Student: The target is a DUF3793 family protein from Coprococcus, with this sequence: MVAYRQTYEIIRGIQEKAAEQCAPVIFGIKPSNLLIIDQCYAKALKSLVETTGLKVRCFEHRAKKQVWFLFREEALYSQLVDPDNRSFMQQFGYTENMTMDEILAYAAKRFREYKRGEAGFPHEMGILLGYPLGDVKGFIEHHGRDCLCSGYWKVYENEEKARETFRLYARVKQIAMDMVKQGMGFGMAEQYQFV

The starting minibinder is: SREEKILRELRKAIRKLERIAEENPDDDDVEQVRRLIRKFRRLGERGELDEAAWVGRQFAMEVDKLNNDDPMLRAAKAVIEEFLRAFDRA

Backbone model:
């Protein structure tokens, strides 16, 4: 049963990468995460999608690695319909009438251009990743200096709320990693209660 | 001077990043480190040390956003953060 063992190891491997990189979106407390995986795990991405119900979009396909945008469609939509978020994103070339698919295609293009050295840093990724607009703007305004604290992002306002969010993200990451160690899938993760 | 201290730290960071890139020639992301080195070198020659720090902060943010366990990128980020601490103290 060598073939079954190798398939199990690849599925276990992508679960480990997802727990480490994507626990917040897996547990439904963040609209999205980026997942970077080695090419050898790409076949198992379907299993992760089926287990979690996440939507996925390839941002970059390189020789040895792939970068995937993993998201919950309703949560991401809620982020993107906010008028202040949309106004901010228009500064980077997003247009009023873009569908979600068009927004993600354009974001992937800007990500790849940055990675190739053809464009500046894609600051609007912070909005797609669910970071507060005030902190994304603060990072730009202060050139990354003088943040109040740092974790998943650099914080410029509402420090206590941000620290609570960072603690929650750390907790769900630990829970996700423990689930993988116990041989569990993520099927119940979105329903998990954290209070 | 303060600028001279920061420029020395930038050159030190460049040498460390060069070593990291030389030790990882087949890494998918090594060209990203090489581009950072070239940009740091150019900005240092022009005395644009605030811009070098800004470029470094954006690179570190990218590494964090990917949650990447690539040892080369983590080492590069650590070198950049050492430079940024020196920049901020100056």
């Amino acid at each position: 049963m060598v073939a079954y063992r190798q398939t199990y190891e690849i599925i276990r491997g992508i679960q480990e990468k997802a727990a480490e990189q994507c626990a917040p979106v897996i547990f439904g407390i963040k609209p999205s995460n980026l997942l970077i995986i080695d090419q050898c795990y790409a076949k198992a991405l379907k299993s992760l999608v089926e287990t979690t119900g996440l939507k996925v979009r390839c941002f970059e396909h390189r020789a040895k690695k792939q970068v995937w945008f993993l998201f919950r469609e309703e949560a991401l939509y809620s982020q993107l319909v906010d008028p202040d978020n949309r106004s901010f994103m228009q500064q980077f070339g997003y247009t009023e009438n873009m569908t979600m698919d068009e927004i993600l295609a354009y974001a992937a293009k800007r990500f790849r251009e940055y990675k190739r050295g053809e464009a500046g840093f894609p600051h609007e990724m912070g909005i797609l990743l669910g970071y507060p607009l005030g902190d994304v703007k603060g990072f730009i305004e202060h050139h990354g200096r003088d943040c109040l604290c740092s974790g998943y992002w650099k914080v410029y306002e509402n420090e206590e709320k941000a620290r609570e969010t960072f603690r929650l993200y750390a907790r769900v990451k630990q829970i996700a990693m423990d689930m993988v160690k116990q041989g569990m899938g993520f099927g119940m993760a979105e329903q998990y209660q954290f209070v | 001077s303060r600028e001279e201290k920061i420029l020395r730290e930038l050159r030190k960071a460049i040498r460390k990043l060069e070593r990291i890139a030389e030790e990882n020639p087949d890494d998918d992301d090594v060209e990203q480190v090489r581009r950072l080195i070239r940009k740091f070198r150019r900005l240092g020659e022009r005395g644009e040390l605030d811009e070098a720090a800004w470029v470094g902060r954006q690179f570190a943010m990218e590494v964090d956003k990917l949650n990447n366990d690539d040892p080369m990128l983590r080492a590069a980020k650590a070198v950049i953060e050492e430079f940024l601490r020196a920049f901020d103290r100056a």

Tutor: All the structures and outcomes we discuss come from computation, not from experiment.

Student: The first trial is D70S in the binder. Is that a better binder, a worse one, or equivalent?

Tutor: A worse binder, by prediction, so the starting design stays as the parent, the best so far on which each mutation is made. Both aspartate and serine at this loop position only graze the target's K65, so the contacts don't explain the loss.

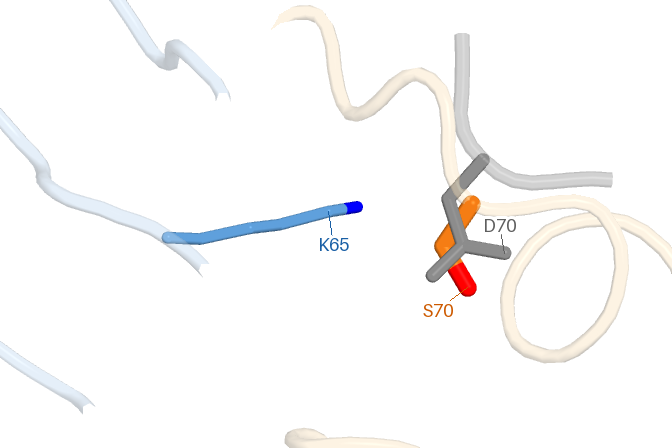
D70S beside target K65, with the old side chain in gray, the new one in orange and the target in blue. In every panel, a dashed line is a polar contact in that particular model; the description keeps to bonds found in a majority of the models.

Student: If R57L were made, would binding suffer?

Tutor: Yes, predicted binding suffers badly. On helix 3, R57 hydrogen-bonds to the backbone of target H143 and rests against G144 and R145. Leucine touches target F139, G144 and K154 but cannot make that bond, and binder Q32 and Q58 also lose contacts. This target loop may need a polar partner.

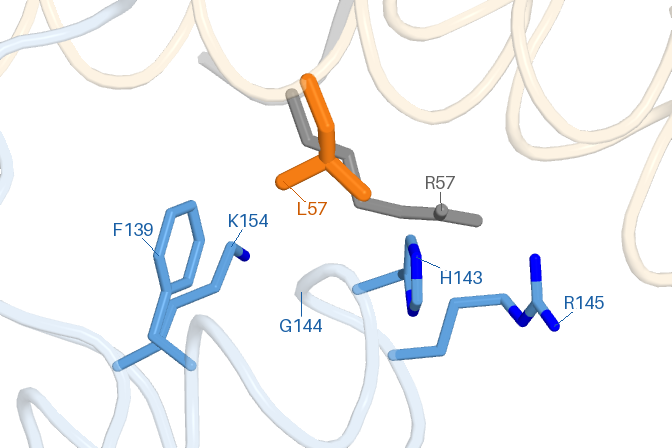
R57L with target F139, H143, G144, R145 and K154.

Student: Is E62F neutral as far as binding goes?

Tutor: No, it's predicted to be beneficial, and it is carried forward. The helix 3 glutamate has a hydrogen bond to target Y114 and a salt bridge to K115. Phenylalanine gives up both and lies against F111, Y114 and K115. Covering this partly aromatic patch seems to be worth more than the polar bonds.

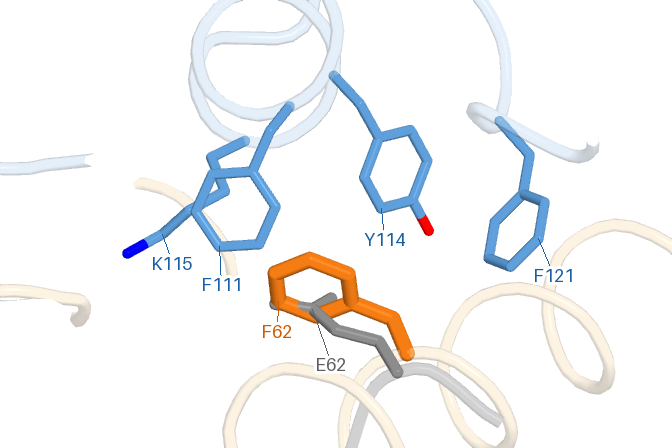
E62F with target F111, Y114, K115 and F121.

Student: How does D29E compare with the new parent: better, worse, or equivalent?

Tutor: Far worse, as computed. The binder's loop residue D29 forms salt bridges with target R62 and K115. Glutamate keeps the charge, yet the variant cannot be placed reliably on the target. Perhaps the longer side chain doesn't fit between those partners.

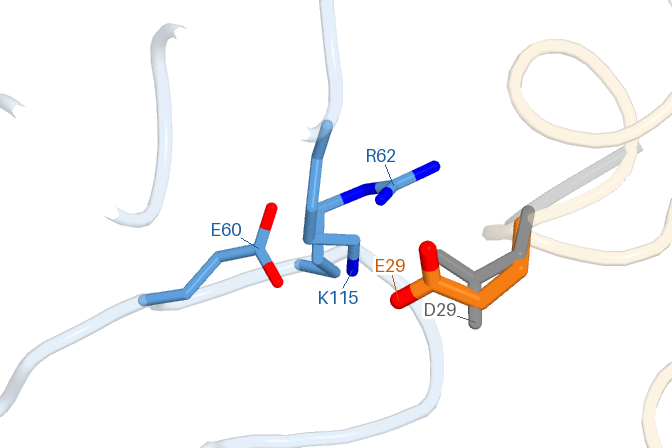
D29E, laid onto the parent's pose, near target E60, R62 and K115.

Student: Would binding suffer with D28G?

Tutor: Yes, it is expected to suffer greatly. In the same binder loop, D28 nestles against target R62 and K64 and hydrogen-bonds to the backbone of K64 and K65. With glycine, no trustworthy complex emerges. Removing the side chain probably costs an anchor and may loosen the loop.

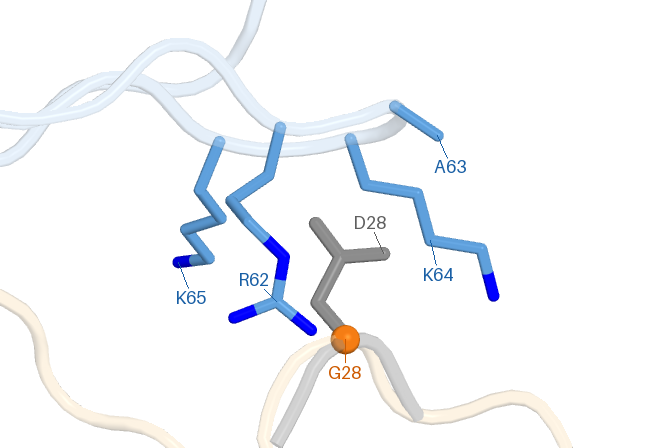
D28G, superimposed on the parent's pose, with target R62, A63, K64 and K65.

Student: Is D29A a neutral change?

Tutor: No, it's strongly detrimental in the prediction, and again the binder's placement is uncertain. Alanine cannot form the salt bridges to target R62 and K115. Taken with the glutamate result, this suggests that the position needs both aspartate's charge and its short reach.

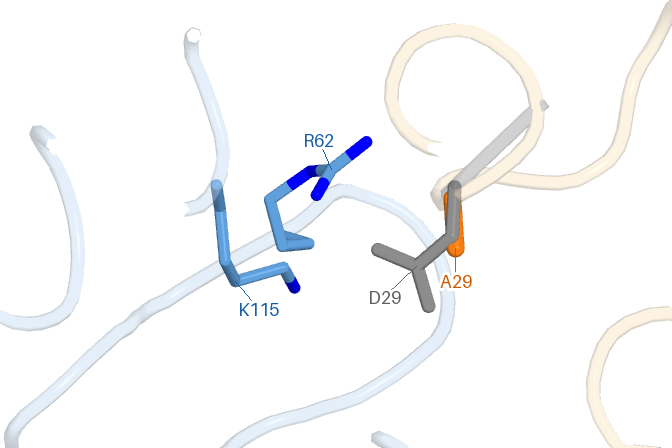
D29A, laid onto the parent's pose, with target R62 and K115.

Student: Evaluate R57H: better binder, worse binder, or equivalent?

Tutor: A better binder, as modelled, and it becomes the parent. Histidine trades the backbone bond at target H143 for one at G144, hydrogen-bonds to K154 and leans on F139. It also removes arginine's positive charge from beside target R145. Leucine removes that charge too, so histidine's advantage probably lies in doing so while still hydrogen-bonding.

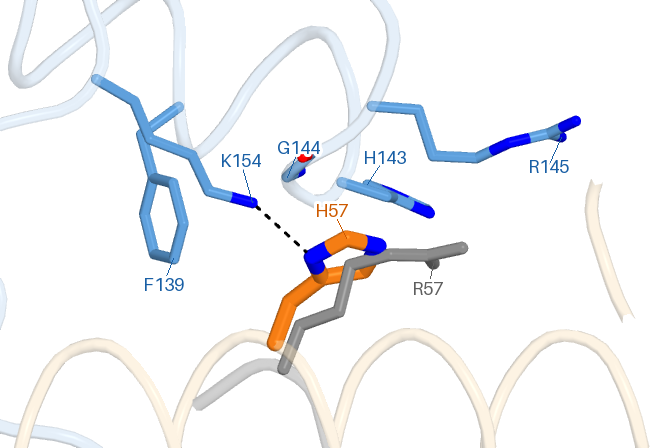
R57H among target F139, H143, G144, R145 and K154.

Student: If R35Y were made, would binding suffer?

Tutor: No, it is predicted to hold steady, and a tie leaves the parent unchanged. On helix 2, R35 lies along target R116 and G117 and hydrogen-bonds to the R116 backbone. Tyrosine keeps only the G117 contact, so that bond appears dispensable.

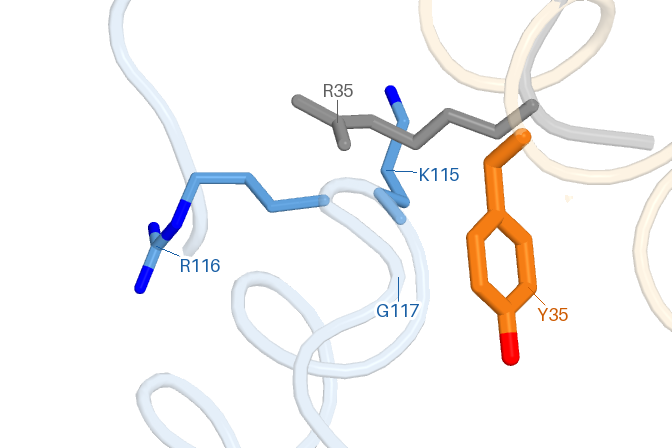
R35Y beside target K115, R116 and G117.

Student: Is N68L neutral for binding?

Tutor: Yes, neutral by prediction. The loop asparagine sits against target I36, whereas leucine hardly reaches it. A more hydrophobic side chain presumably offers little unless it is actually buried.

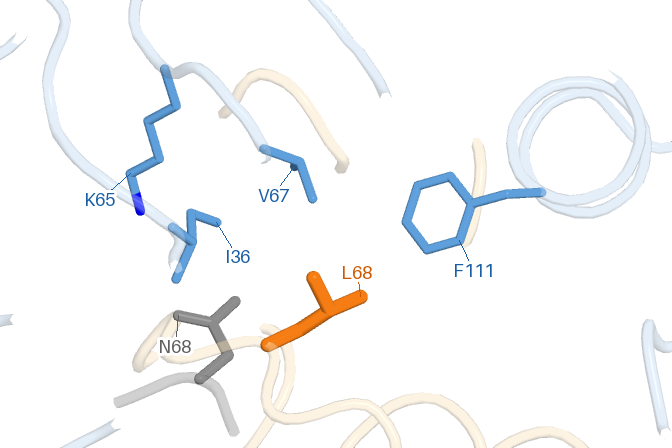
N68L with target I36, K65, V67 and F111.

Student: Is A13V better, worse, or equivalent?

Tutor: Equivalent, as computed. This position is on helix 1, where neither alanine nor valine makes a lasting contact with the target.

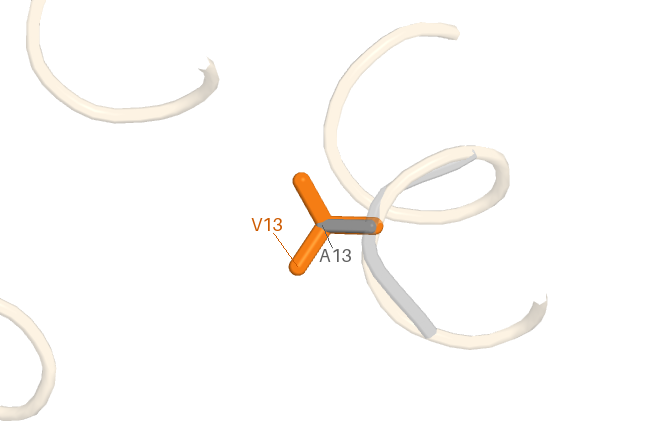
A13V, with no target residue close enough to draw.

Student: Would Q58Y hurt binding?

Tutor: Yes, predicted binding falls sharply. On helix 3, Q58 touches target F121. Tyrosine instead meets H123, F139 and H143, with a hydrogen bond to H143, while the binder's W54 loses its hold on target H123, F139 and I140. The new ring appears to crowd the tryptophan out of its site, so a residue's added contacts can come at a neighbour's expense.

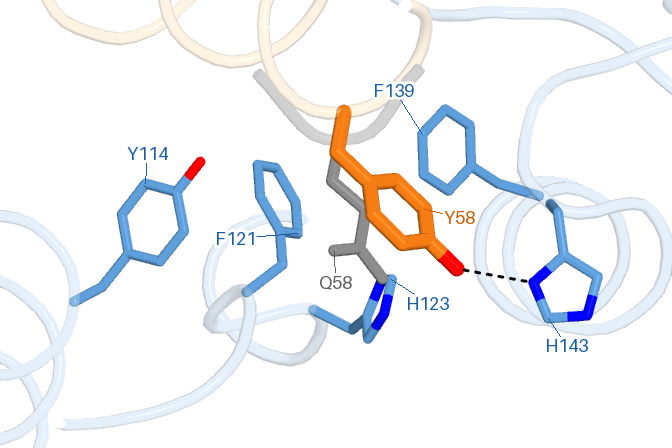
Q58Y with target Y114, F121, H123, F139 and H143.

Student: Is D88E a neutral mutation?

Tutor: Yes, it is modelled as neutral. On helix 4, D88 forms a salt bridge with target R145. Glutamate merely rests against R145 and comes near the target's negative D146. Since that is tolerated, the salt bridge probably contributes little.

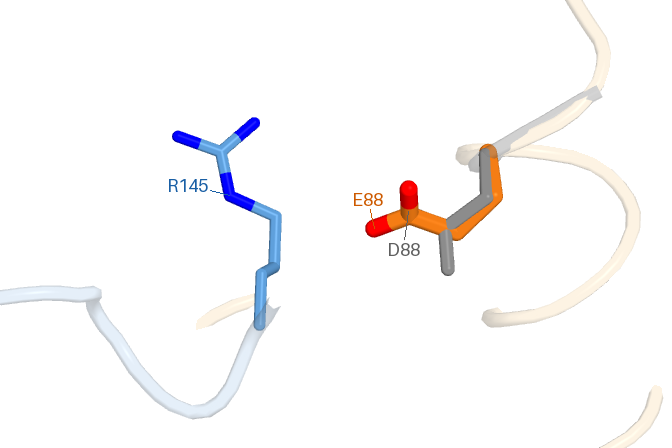
D88E next to target R145.

Student: Evaluate H57Q: better, worse, or equivalent?

Tutor: Equivalent in the prediction, so histidine stays. Glutamine loses the contact with target F139 but keeps the hydrogen bonds to K154 and the G144 backbone. That supports the idea that hydrogen bonding without a positive charge matters more here than a ring.

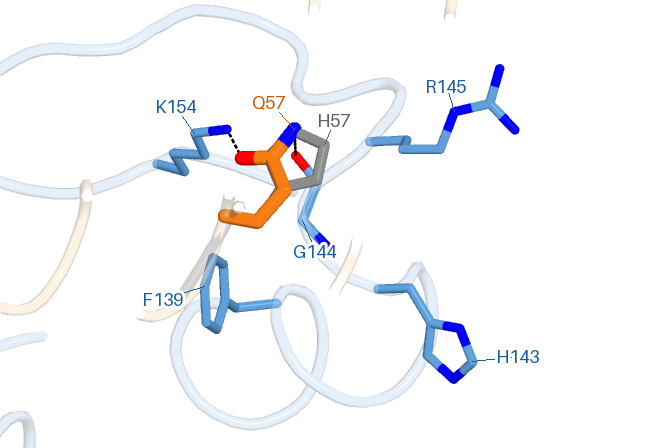
H57Q with target F139, H143, G144, R145 and K154.

Student: If F62Y were made, would binding suffer?

Tutor: No, it is expected to hold steady. Tyrosine stays against target Y114 and K115 and adds a hydrogen bond to K115, but loses the contacts phenylalanine now has with F111 and F121. The changes may offset each other, and either ring seems to suit the site better than glutamate.

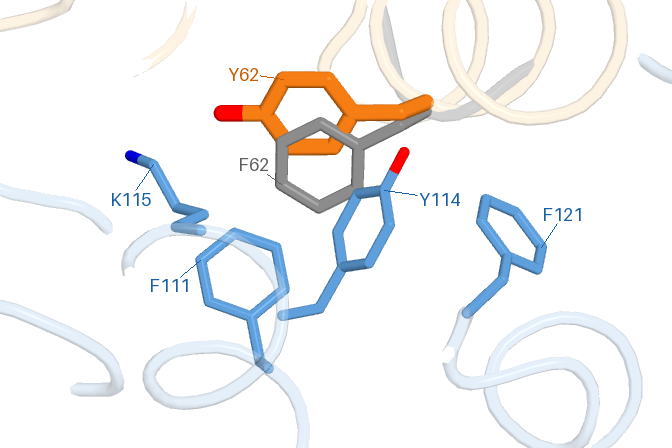
F62Y among target F111, Y114, K115 and F121.

Student: Is R35Q neutral as far as binding goes?

Tutor: Yes, it's computed to be neutral. Glutamine hydrogen-bonds to the backbone of target K115, R116 and G117, where the parent's arginine bonds only to R116. With arginine, tyrosine and glutamine all comparable, this position looks permissive.

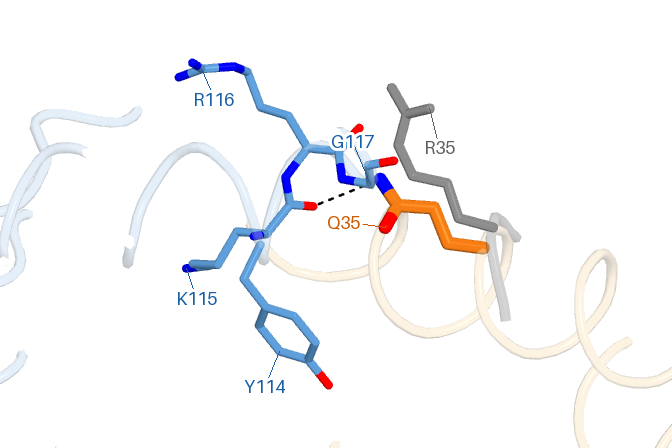
R35Q beside target Y114, K115, R116 and G117.

Student: Does W54S give a better, worse, or equivalent binder?

Tutor: A far worse one, by prediction. From helix 3, W54 spreads across target H123, F139, I140, H143 and G144, while serine only brushes H143. Binder D50 gains a salt bridge to target R145, and binder Q58 reaches target F139, but these apparently cannot replace the broad face of tryptophan.

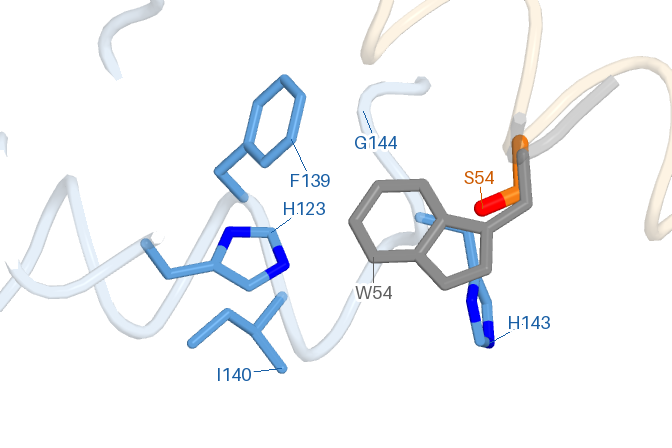
W54S with target H123, F139, I140, H143 and G144.

Student: Would binding suffer with K65F?

Tutor: No, predicted binding actually improves, and the mutation joins the parent. The binder's K65, on helix 3, lies against target L129 and Y131. Phenylalanine keeps both and adds F121, M125 and G126. This largely nonpolar surface probably suits a ring better than a charged amine, which is costly to take out of water.

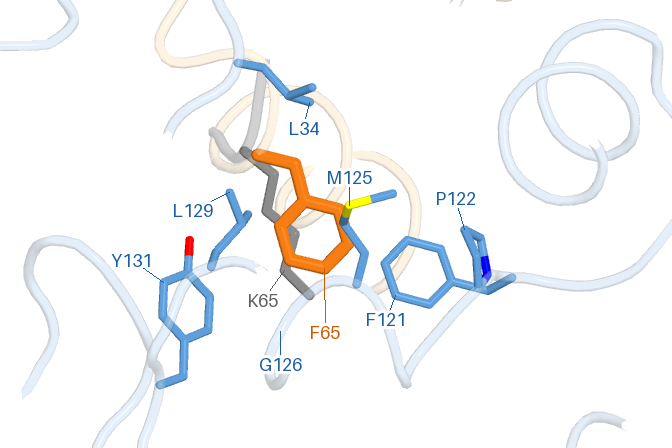
K65F with target residues including F121, M125, G126, L129 and Y131.

Student: Is D64I a neutral change?

Tutor: Yes, neutral as modelled. On helix 3, D64 only skims target Y131 and Y152. Isoleucine makes firmer contact with Y152, but seemingly too little to matter.

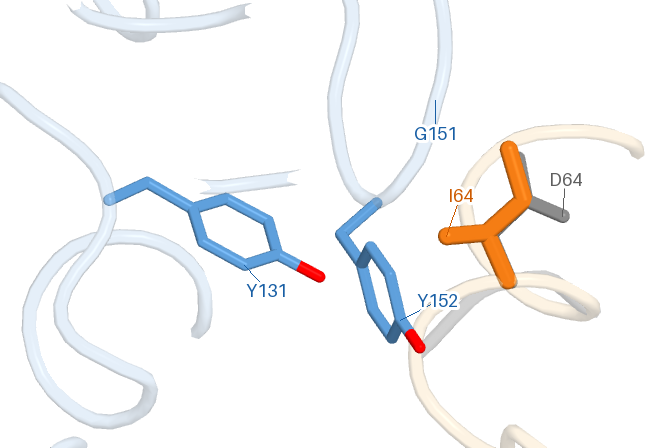
D64I near target Y131, G151 and Y152.

Student: Which design ranks best overall?

Tutor: The one carrying E62F, R57H and K65F. It is predicted to bind far better than the start, with a confidently modelled interface. Its sequence is: SREEKILRELRKAIRKLERIAEENPDDDDVEQVRRLIRKFRRLGERGELDEAAWVGHQFAMFVDFLNNDDPMLRAAKAVIEEFLRAFDRA

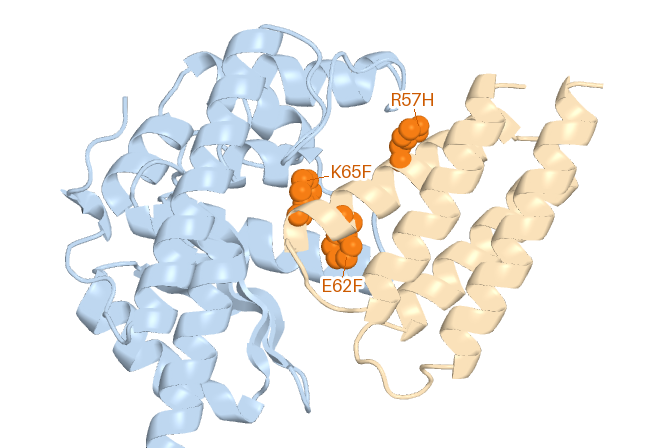
The final complex, with the target in pale blue, the binder in pale orange and the side chains changed from the start as orange spheres.

Student: So what does this target want from a binder?

Tutor: The predictions favor an aromatic face on binder helix 3: tryptophan at 54 against target H123, F139 and I140, phenylalanine or tyrosine at 62 against target Y114 and K115, and phenylalanine at 65 against target F121, M125, L129 and Y131. At binder 57 they favor histidine or glutamine, hydrogen-bonded to target G144 and K154. They also favor aspartates in the binder loop, with D28 holding the target's backbone around K65 and D29 pairing with target R62 and K115.

Binder positions 13, 35, 64, 68 and 88 tolerate the substitutions tried. The predictions argue against serine at 70, and much more strongly against glycine at 28, glutamate or alanine at 29, serine at 54, leucine at 57, and a tyrosine at 58 that may compete with W54.